# Designing an antibody Fv against a Lacticaseibacillus DUF5348 domain-containing protein

Target sequence: MATIEYNPDSQRYVIDGVELHAGYPVTLILADGSDFETHIESDAGGWYLVGLKDSDRYNIAGLKAKGY

Starting Fv, numbered sequentially along each chain: VH: QVQLQQSGPELVRPGASVKMSCKASGYTFTNYDMHWVKQRPGQALEWIGMIDPNNGRTTLNQKFRGKATLNVDKSSNTAYMQLSSLTSEDSAVYYCARLYLGLDYWGQGTTLTVSS VL: DIQMTQSPASLSASVGETVTITCRASENVTFLLTWYQQKQGKSPQLLVYNADILAEGVPSRFSGSGSGTQFSLKINSLQPEDFGGYFCQHNLPDPFTFGGGTKLEVK

Structure prediction before any mutation:
């Protein structure tokens, strides 16, 4: 299990030292222990995970995910 | 449809510099990294580097540090690569390609010939 | 840097044969491995991403497999248009290193 981190130098999110690029798959680990499979995208507002129902769309740091 | 249109062939002398272009259309230019790839005749693909068109951040293969410089012009949806201090080893076809999952769209290539 | 060793470097085959091309990574790249096809005189085209997912429009006679450090591309029942170059690339940045390529030639 890893935590999504933000690298301000690259302005990119990182999982286990792997920088995420457009379309990269991300598997979140939800609070109930279930997996949520998604991928990362960007638009004018920043980077976001597709289909995630979260009030802070462009701030995914701290979410728990599977490593690569 | 997504297109990457590269500039025409170049014939240059050793020691010179060259700047080639890659004009993107059919998608939001700033949302995807642009990659550059070298291919000498009959040889493998070599990754040169990439640029984030949104903020201009570049990452280069160490082999190409001091050789390649990557830039973008957001207003024209165009990526640029400059190659400096040219030698015969720089004679190749150079591709631009967009990253989404993998390099999903490629330009047609720019042929560079460095003649002595 | 993660090195990609692709084999064989060249391969001769006939239409209708099944061939397999392999790619080995010097370090674990998980499933972040991409295959490209390059037909003679043309730009490369995305063939397979994430090790085993076919890009849109790619015929089902192509299949990718593997994870970690060992990957394969299989082409069932070769067609005349399948001859050309094949390259792997890892997408565990950076650098995004390519394999040395495989030339698939008609026998």
């Amino acid at each position: 299990m890893a935590t999504i981190e933000y690298n301000p130098d690259s302005q990119r999110y990182v999982i286990d030292g792997v920088e995420l690029h457009a379309g990269y798959p991300v598997t979140l680990i939800l609070a109930d222990g279930s997996d949520f499979e998604t991928h990362i995208e960007s638009d004018a507002g920043g980077w976001y995970l597709v289909g995630l129902k979260d009030s802070d769309r462009y701030n995914i740091a701290g979410l728990k995910a599977k490593g690569y | 449809q997504v297109q990457l249109q590269q500039s025409g062939p170049e014939l240059v002398r050793p020691g010179a510099s060259v700047k080639m272009s890659c004009k993107a259309s059919g998608y939001t230019f700033t949302n995807y990294d642009m990659h550059w790839v070298k291919q000498r005749p009959g040889q493998a693909l070599e990754w040169i580097g990439m640029i984030d068109p949104n903020n201009g951040r570049t990452t280069l293969n160490q082999k190409f540090r001091g050789k390649a410089t990557l830039n973008v012009d957001k207003s024209s949806n165009t990526a640029y690569m400059q190659l400096s201090s040219l030698t015969s080893e720089d004679s190749a076809v150079y591709y631009c390609a967009r990253l989404y999952l993998g390099l999903d769209y490629w330009g047609q290539g720019t042929t560079l010939t460095v003649s002595s | 840097d993660i090195q990609m060793t692709q084999s064989p470097a060249s391969l001769s085959a006939s239409v209708g044969e099944t061939v397999t091309i392999t790619c080995r990574a010097s370090e674990n790249v998980t499933f972040l491995l991409t295959w490209y096809q390059q037909k003679q005189g043309k730009s490369p085209q995305l063939l397979v991403y994430n090790a085993d997912i076919l890009a849109e429009g790619v015929p089902s006679r192509f299949s990718g497999s593997g994870s970690g450090t060992q990957f394969s591309l299989k082409i069932n029942s070769l067609q005349p248009e399948d001859f050309g170059g094949y390259f792997c690339q890892h997408n565990l940045p950076d650098p995004f290193t390519f394999g040395g390529g495989t030339k698939l030639e008609v026998k």

All structures and binding effects here are computed rather than measured, and they may be mistaken.

## Design 1

Adding two VL mutations, L to I at position 32 and N to D at position 50, is predicted to weaken binding. In the starting template, VL L32 packs against target Y68 and VL N50 grazes target P25. The variant has no reliable pose, so either the altered branching or the new charge could be responsible. Neither mutation is kept.

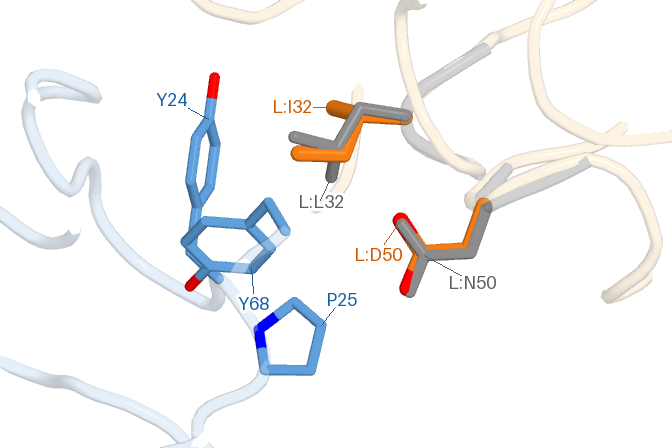
VL L32I and N50D overlaid on the template's pose near target Y24, P25 and Y68, with old side chains gray, new ones orange and target residues blue. Dashes in these pictures mark polar contacts in a single prediction; the text counts only contacts that most of the models share.

## Design 2

Changing R to I at position 57 of VH is predicted to stabilize the complex. The arginine forms a salt bridge with target E19 but also lies near the positive target R12. Isoleucine keeps the packing on target S10 and adds Q11. Relief of repulsion and closer packing probably outweigh the loss of the salt bridge and of a backbone hydrogen bond from VH N31 to target S42. This becomes the template.

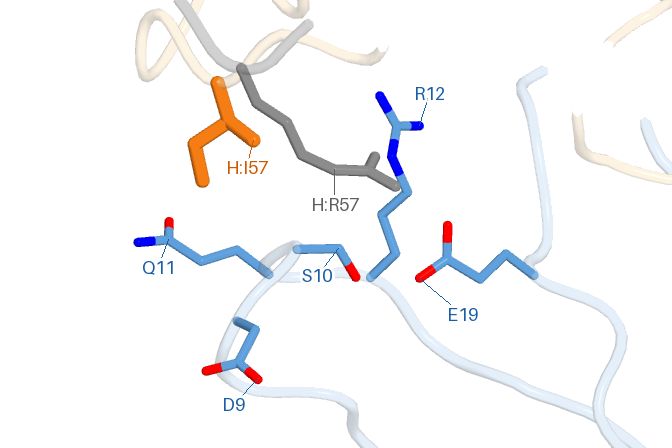
VH R57I beside target S10, Q11, R12 and E19.

## Design 3

Carrying N to T at position 31 of VH, the binder is expected to bind worse than the template. Asparagine packs on target S42 and D43 and hydrogen bonds to the S42 backbone. Threonine offers only a bond from its own backbone to S42, which suggests that the shorter, branched side chain covers this edge less well. N31 stays.

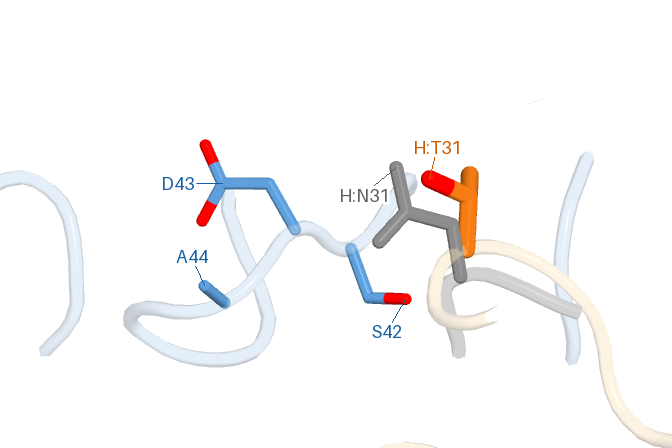
VH N31T beside target S42, D43 and A44.

## Design 4

Given L to F at position 99 and L to G at position 101, both in VH, predicted binding rises. F99 keeps the leucine's contact with target H21 and also reaches Y24, plausibly because a broad ring suits these aromatic neighbors. G101 gives up packing on target G23 but retains the backbone hydrogen bond with A22, which needs no side chain. The two contributions cannot be separated, and both mutations enter the template.

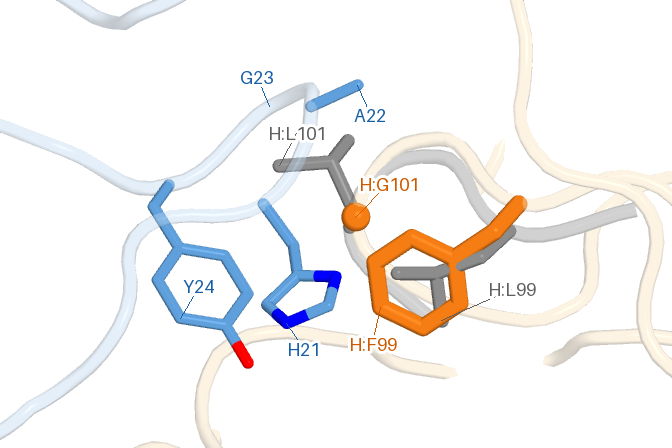
VH L99F and L101G beside target H21, A22, G23 and Y24.

## Design 5

Adding D to S at position 52 and F to V at position 99 in VH, with L to K at position 32 and N to Q at position 91 in VL, is predicted to make binding much weaker. No dependable pose emerges. In the template, VH F99 and VL L32 both pack on target Y24, and VL N91 makes a backbone hydrogen bond to it. Disturbing three partners of one tyrosine may be too much. The template stands.

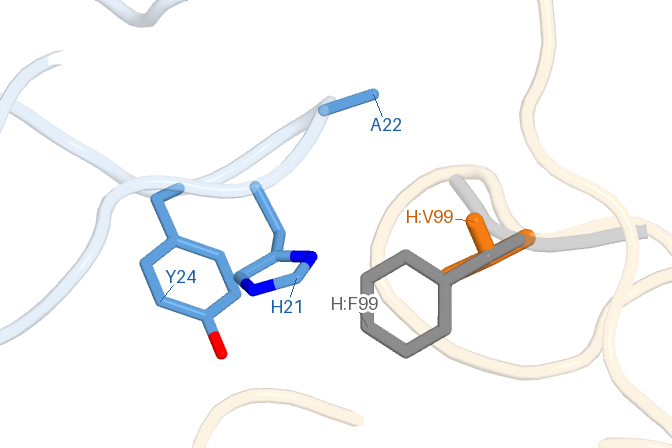
VH F99V overlaid on the template's pose near target H21, A22 and Y24.

## Design 6

The VH pair D to E at position 33 and I to L at position 57 leaves the modelled stability about the same. E33 preserves the salt bridge with target R12 and adds packing and a hydrogen bond to H21. L57 touches target S10 and Q11 as isoleucine does. Each mutation conserves the chemistry of its site, and the extra contacts bring no net gain, so neither is adopted.

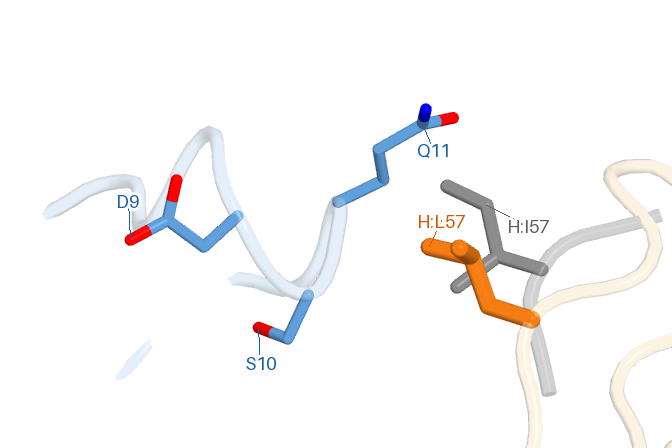
VH I57L beside target D9, S10 and Q11.

## Design 7

Carrying N to H at position 31, D to T at position 33 and Y to A at position 100 in VH, plus N to D at position 50 in VL, the binder is expected to bind far worse. Its placement is uncertain. Threonine cannot replace the salt bridge from VH D33 to target R12. Alanine lacks the ring with which VH Y100 covers target A22, G23 and E41, and cannot reproduce its hydrogen bonds to H39 and E41. Both are likely costs, though neither is isolated, and the set is dropped.

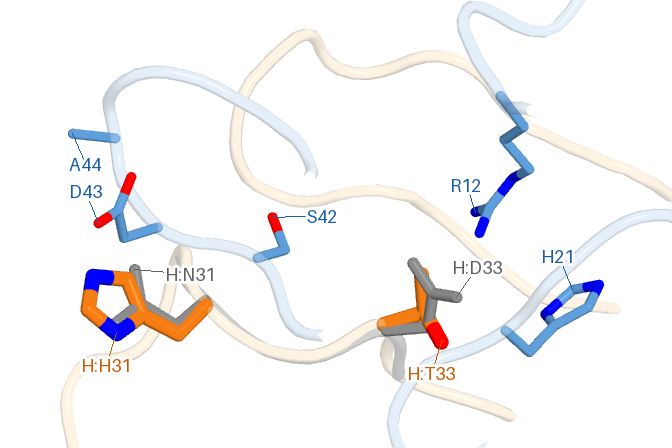
VH N31H and D33T overlaid on the template's pose near target R12, H21, S42 and D43.

## Design 8

Given F to Y at position 31 of VL, predicted binding stays roughly level. Either ring packs on target P25 and Y68, and the added hydroxyl finds no hydrogen bond partner on the target. The shared aromatic ring appears to do the work, and the template keeps F31.

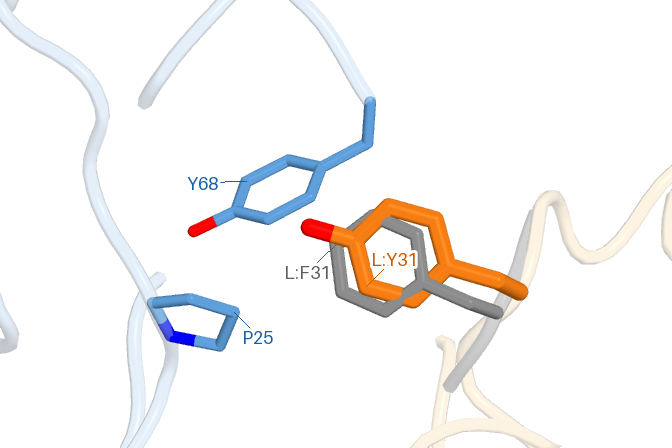
VL F31Y beside target P25 and Y68.

## Design 9

Adding N to D at position 54 and I to N at position 57 in VH, with N to E at position 50 and L to E at position 92 in VL, is predicted to weaken binding greatly. The variant cannot be placed with confidence. In the template's pose, the three new carboxylates would lie near target D43, P25 and V18, none of which offers a positive charge. VH position 57 also loses its hydrophobic side chain. All four mutations are discarded.

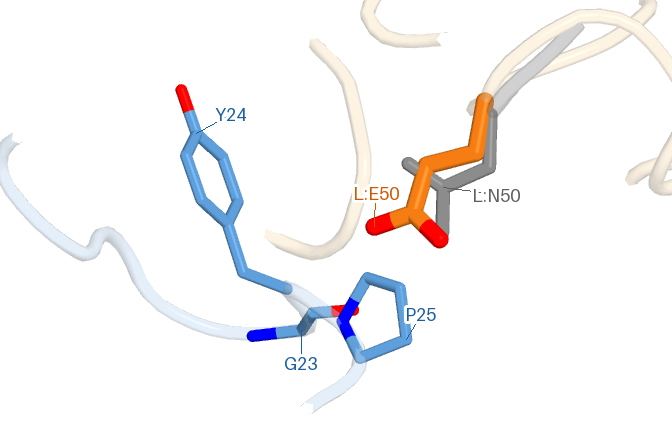
VL N50E overlaid on the template's pose near target G23, Y24 and P25.

## Design 10

Together, M to R at position 50, N to H at position 54 and F to N at position 99 in VH, and T to Q at position 30 in VL, strongly destabilize the modelled complex. VH R50 gains a salt bridge with target E19 but sits near R12, repeating the conflict of VH R57. VH N99 loses target Y24 and only brushes H21 and A22. New hydrogen bonds from VL Q30 and N50 to the target backbone apparently cannot compensate. The template is unchanged.

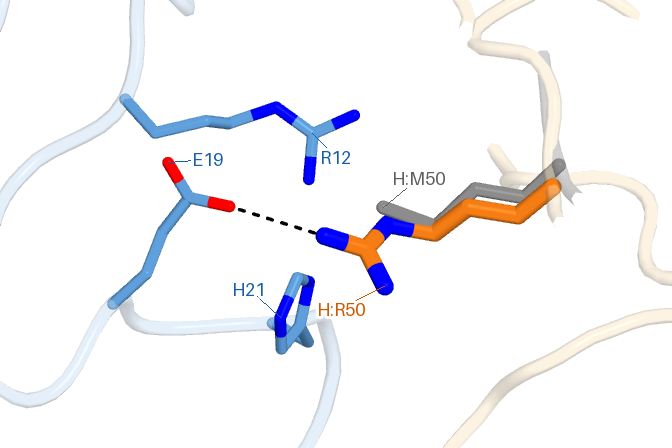
VH M50R beside target R12, E19 and H21.

## Design 11

Carrying N to T at position 31, N to Q at position 54 and G to I at position 101 in VH, plus F to S at position 96 in VL, the binder is expected to bind much worse. The pose shifts, and the backbone bond of VH position 101 moves from target A22 to G23. VL S96 and VH M50 lose target H21, VH D33 loses its salt bridge with R12, and VH N55 its hydrogen bond to Q11. Fresh contacts, including those of VH Y32 with target A22 and E41, seem a poor exchange. Nothing is kept.

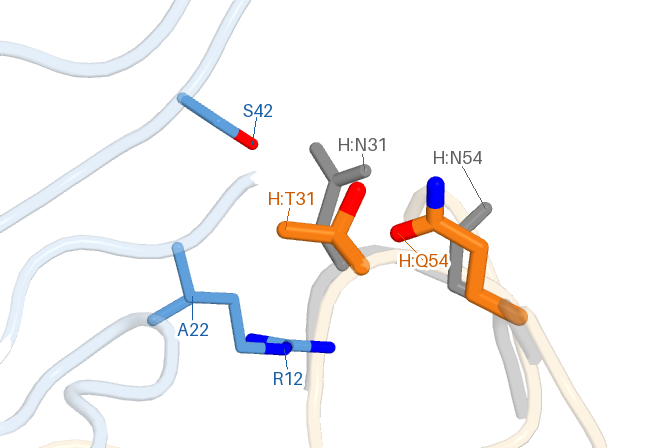
VH N31T and N54Q near target R12, A22 and S42, with the old binder overlaid on the new pose.

## Design 12

Given F to Y at position 99 in VH, with T to F at position 30, L to S at position 32 and N to K at position 91 in VL, predicted binding drops sharply. No trustworthy pose is found. As in design 5, three partners of target Y24 change at once, so the result says little about VH Y99 alone. The template is retained.

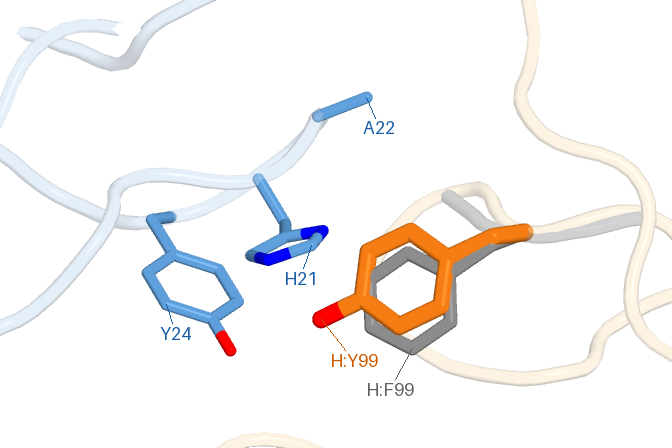
VH F99Y overlaid on the template's pose near target H21, A22 and Y24.

## Design 13

Adding N to D at position 54, F to I at position 99 and Y to D at position 100 in VH, with N to E at position 50 in VL, is predicted to make binding far weaker. The pose is again unresolved. Both central VH rings disappear, and VH D100 would bring a negative charge toward target E41. Lost packing and repulsion are plausible causes, and the set is rejected.

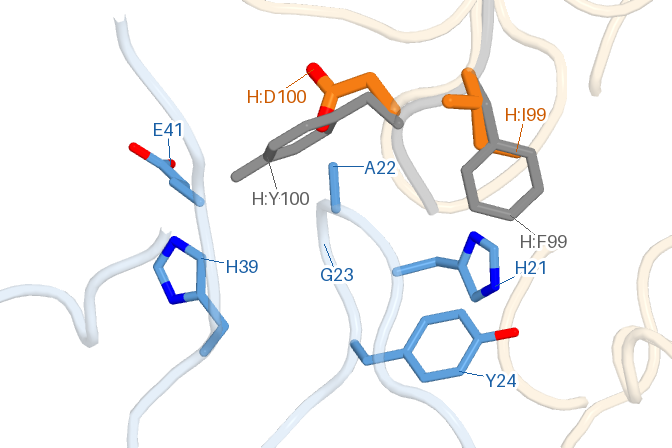
VH Y100D and F99I overlaid on the template's pose near target H21, Y24, H39 and E41.

## Design 14

Combining N to Q at position 54 in VH with P to A at position 93 in VL is predicted to stabilize the complex. VH N54 only skims target D43 and A44, whereas the longer glutamine hydrogen bonds to the D43 backbone. VL A93 gives up the proline's packing on target H21. The new bond may help, but Q54 does not form it in design 11, and neither mutation is tested alone. Both join the template.

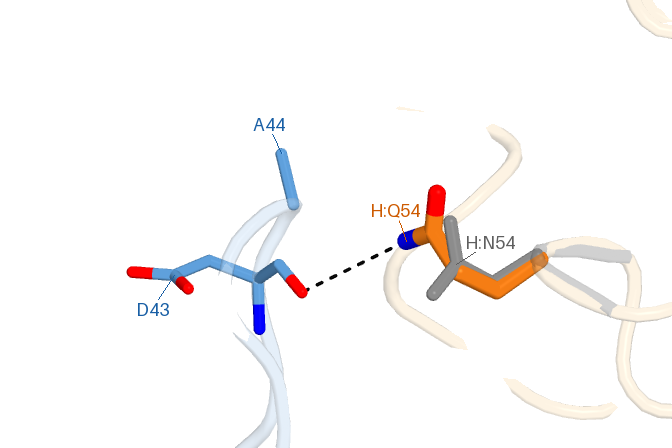
VH N54Q beside target D43 and A44.

## Design 15

Carrying Y to L at position 32 in VH, plus T to L at position 30, I to K at position 53 and L to I at position 92 in VL, the binder is expected to bind better. VL L30 and I92 keep their predecessors' partners, target Y68 and V18, and leucine may suit the Y68 ring better than polar threonine. VH L32 grazes target A22, VL K53 makes no lasting contact, and VH N31 regains its backbone bond to target S42. These modest changes single out no cause. All four mutations pass into the template.

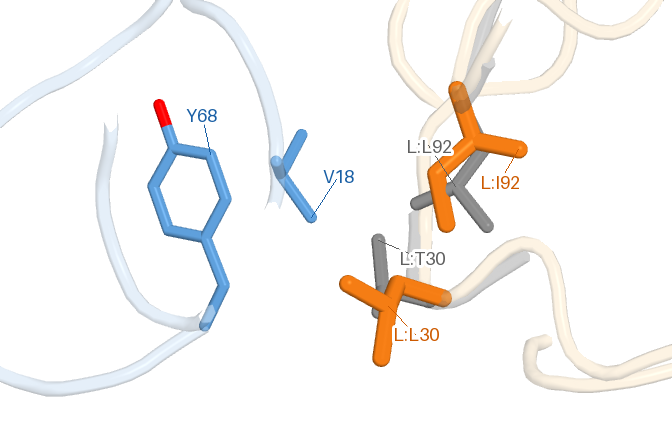
VL T30L and L92I beside target V18 and Y68.

## Design 16

Given Q to D at position 54 of VH, predicted binding drops. In this template Q54 touches target D43 and A44 only lightly, so its earlier hydrogen bond is not a fixture. Aspartate loses even that contact, and the backbone bond from VH N31 to target S42 disappears. Repulsion from D43 is a reasonable inference, consistent with designs 9 and 13. Q54 stays.

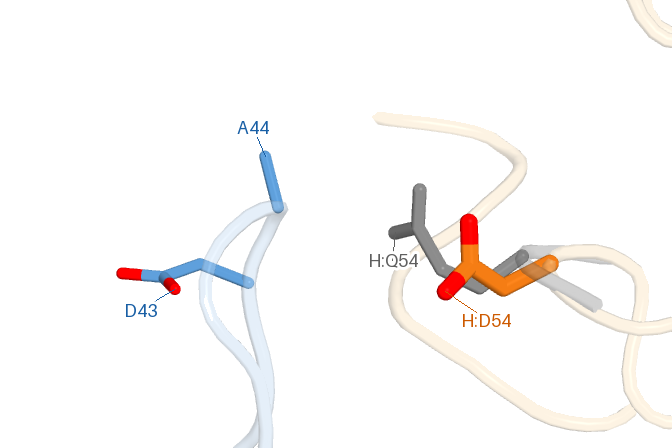
VH Q54D beside target D43 and A44.

## Design 17

Adding L to M at position 32 in VH and L to V at position 32 in VL is predicted to make binding much weaker. VH M32 loses a marginal contact with target A22, while the smaller VL V32 still packs on target Y24. The contacts do not explain so large an effect. Both leucines remain.

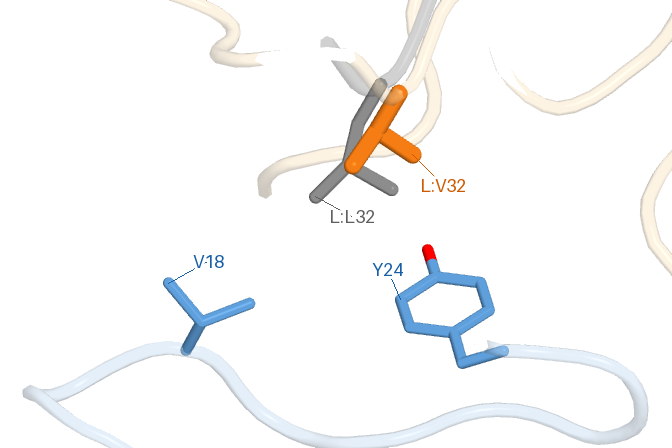
VL L32V beside target V18 and Y24.

## What the predictions favor

Design 15 is the best overall, with a confidently modelled interface and far better predicted binding than the start. It carries Y32L, N54Q, R57I, L99F and L101G in VH, and T30L, I53K, L92I and P93A in VL.

Final sequences: VH: QVQLQQSGPELVRPGASVKMSCKASGYTFTNLDMHWVKQRPGQALEWIGMIDPQNGITTLNQKFRGKATLNVDKSSNTAYMQLSSLTSEDSAVYYCARFYGGLDYWGQGTTLTVSS VL: DIQMTQSPASLSASVGETVTITCRASENVLFLLTWYQQKQGKSPQLLVYNADKLAEGVPSRFSGSGSGTQFSLKINSLQPEDFGGYFCQHNIADPFTFGGGTKLEVK

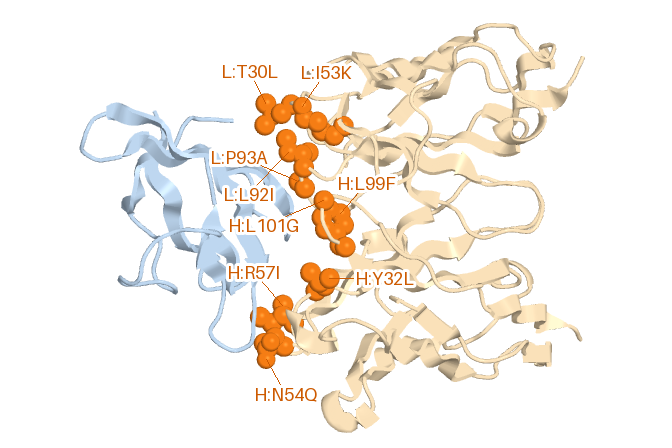
The final complex, with the target pale blue, the binder pale orange and side chains that differ from the start as orange spheres.

The predictions favor an aromatic and hydrophobic core around target H21 to Y24. VH F99, VH M50 and VL F96 pack on H21, while VH F99 and VL L32 pack on Y24. VH Y100 supplies both a ring and hydrogen bonds to target H39 and E41. VH G101 and VL N91 hydrogen bond to target A22 and Y24, respectively.

Around this core, the models favor an acid at VH 33 for target R12, an aliphatic side chain at VH 57, and neutral amides at VH 31, 54 and 55. In VL, they favor phenylalanine or tyrosine at 31 for target P25 and Y68, with aliphatic residues at 30 for Y68 and at 92 for V18.

They disfavor arginine near target R12, even when it reaches E19, as well as aspartate at VH 54 and threonine at VH 31. Acids at VL 50, replacements for VL L32 and loss of the rings at VH 99 or 100 also accompany weaker predicted binding, though only in combination with other mutations.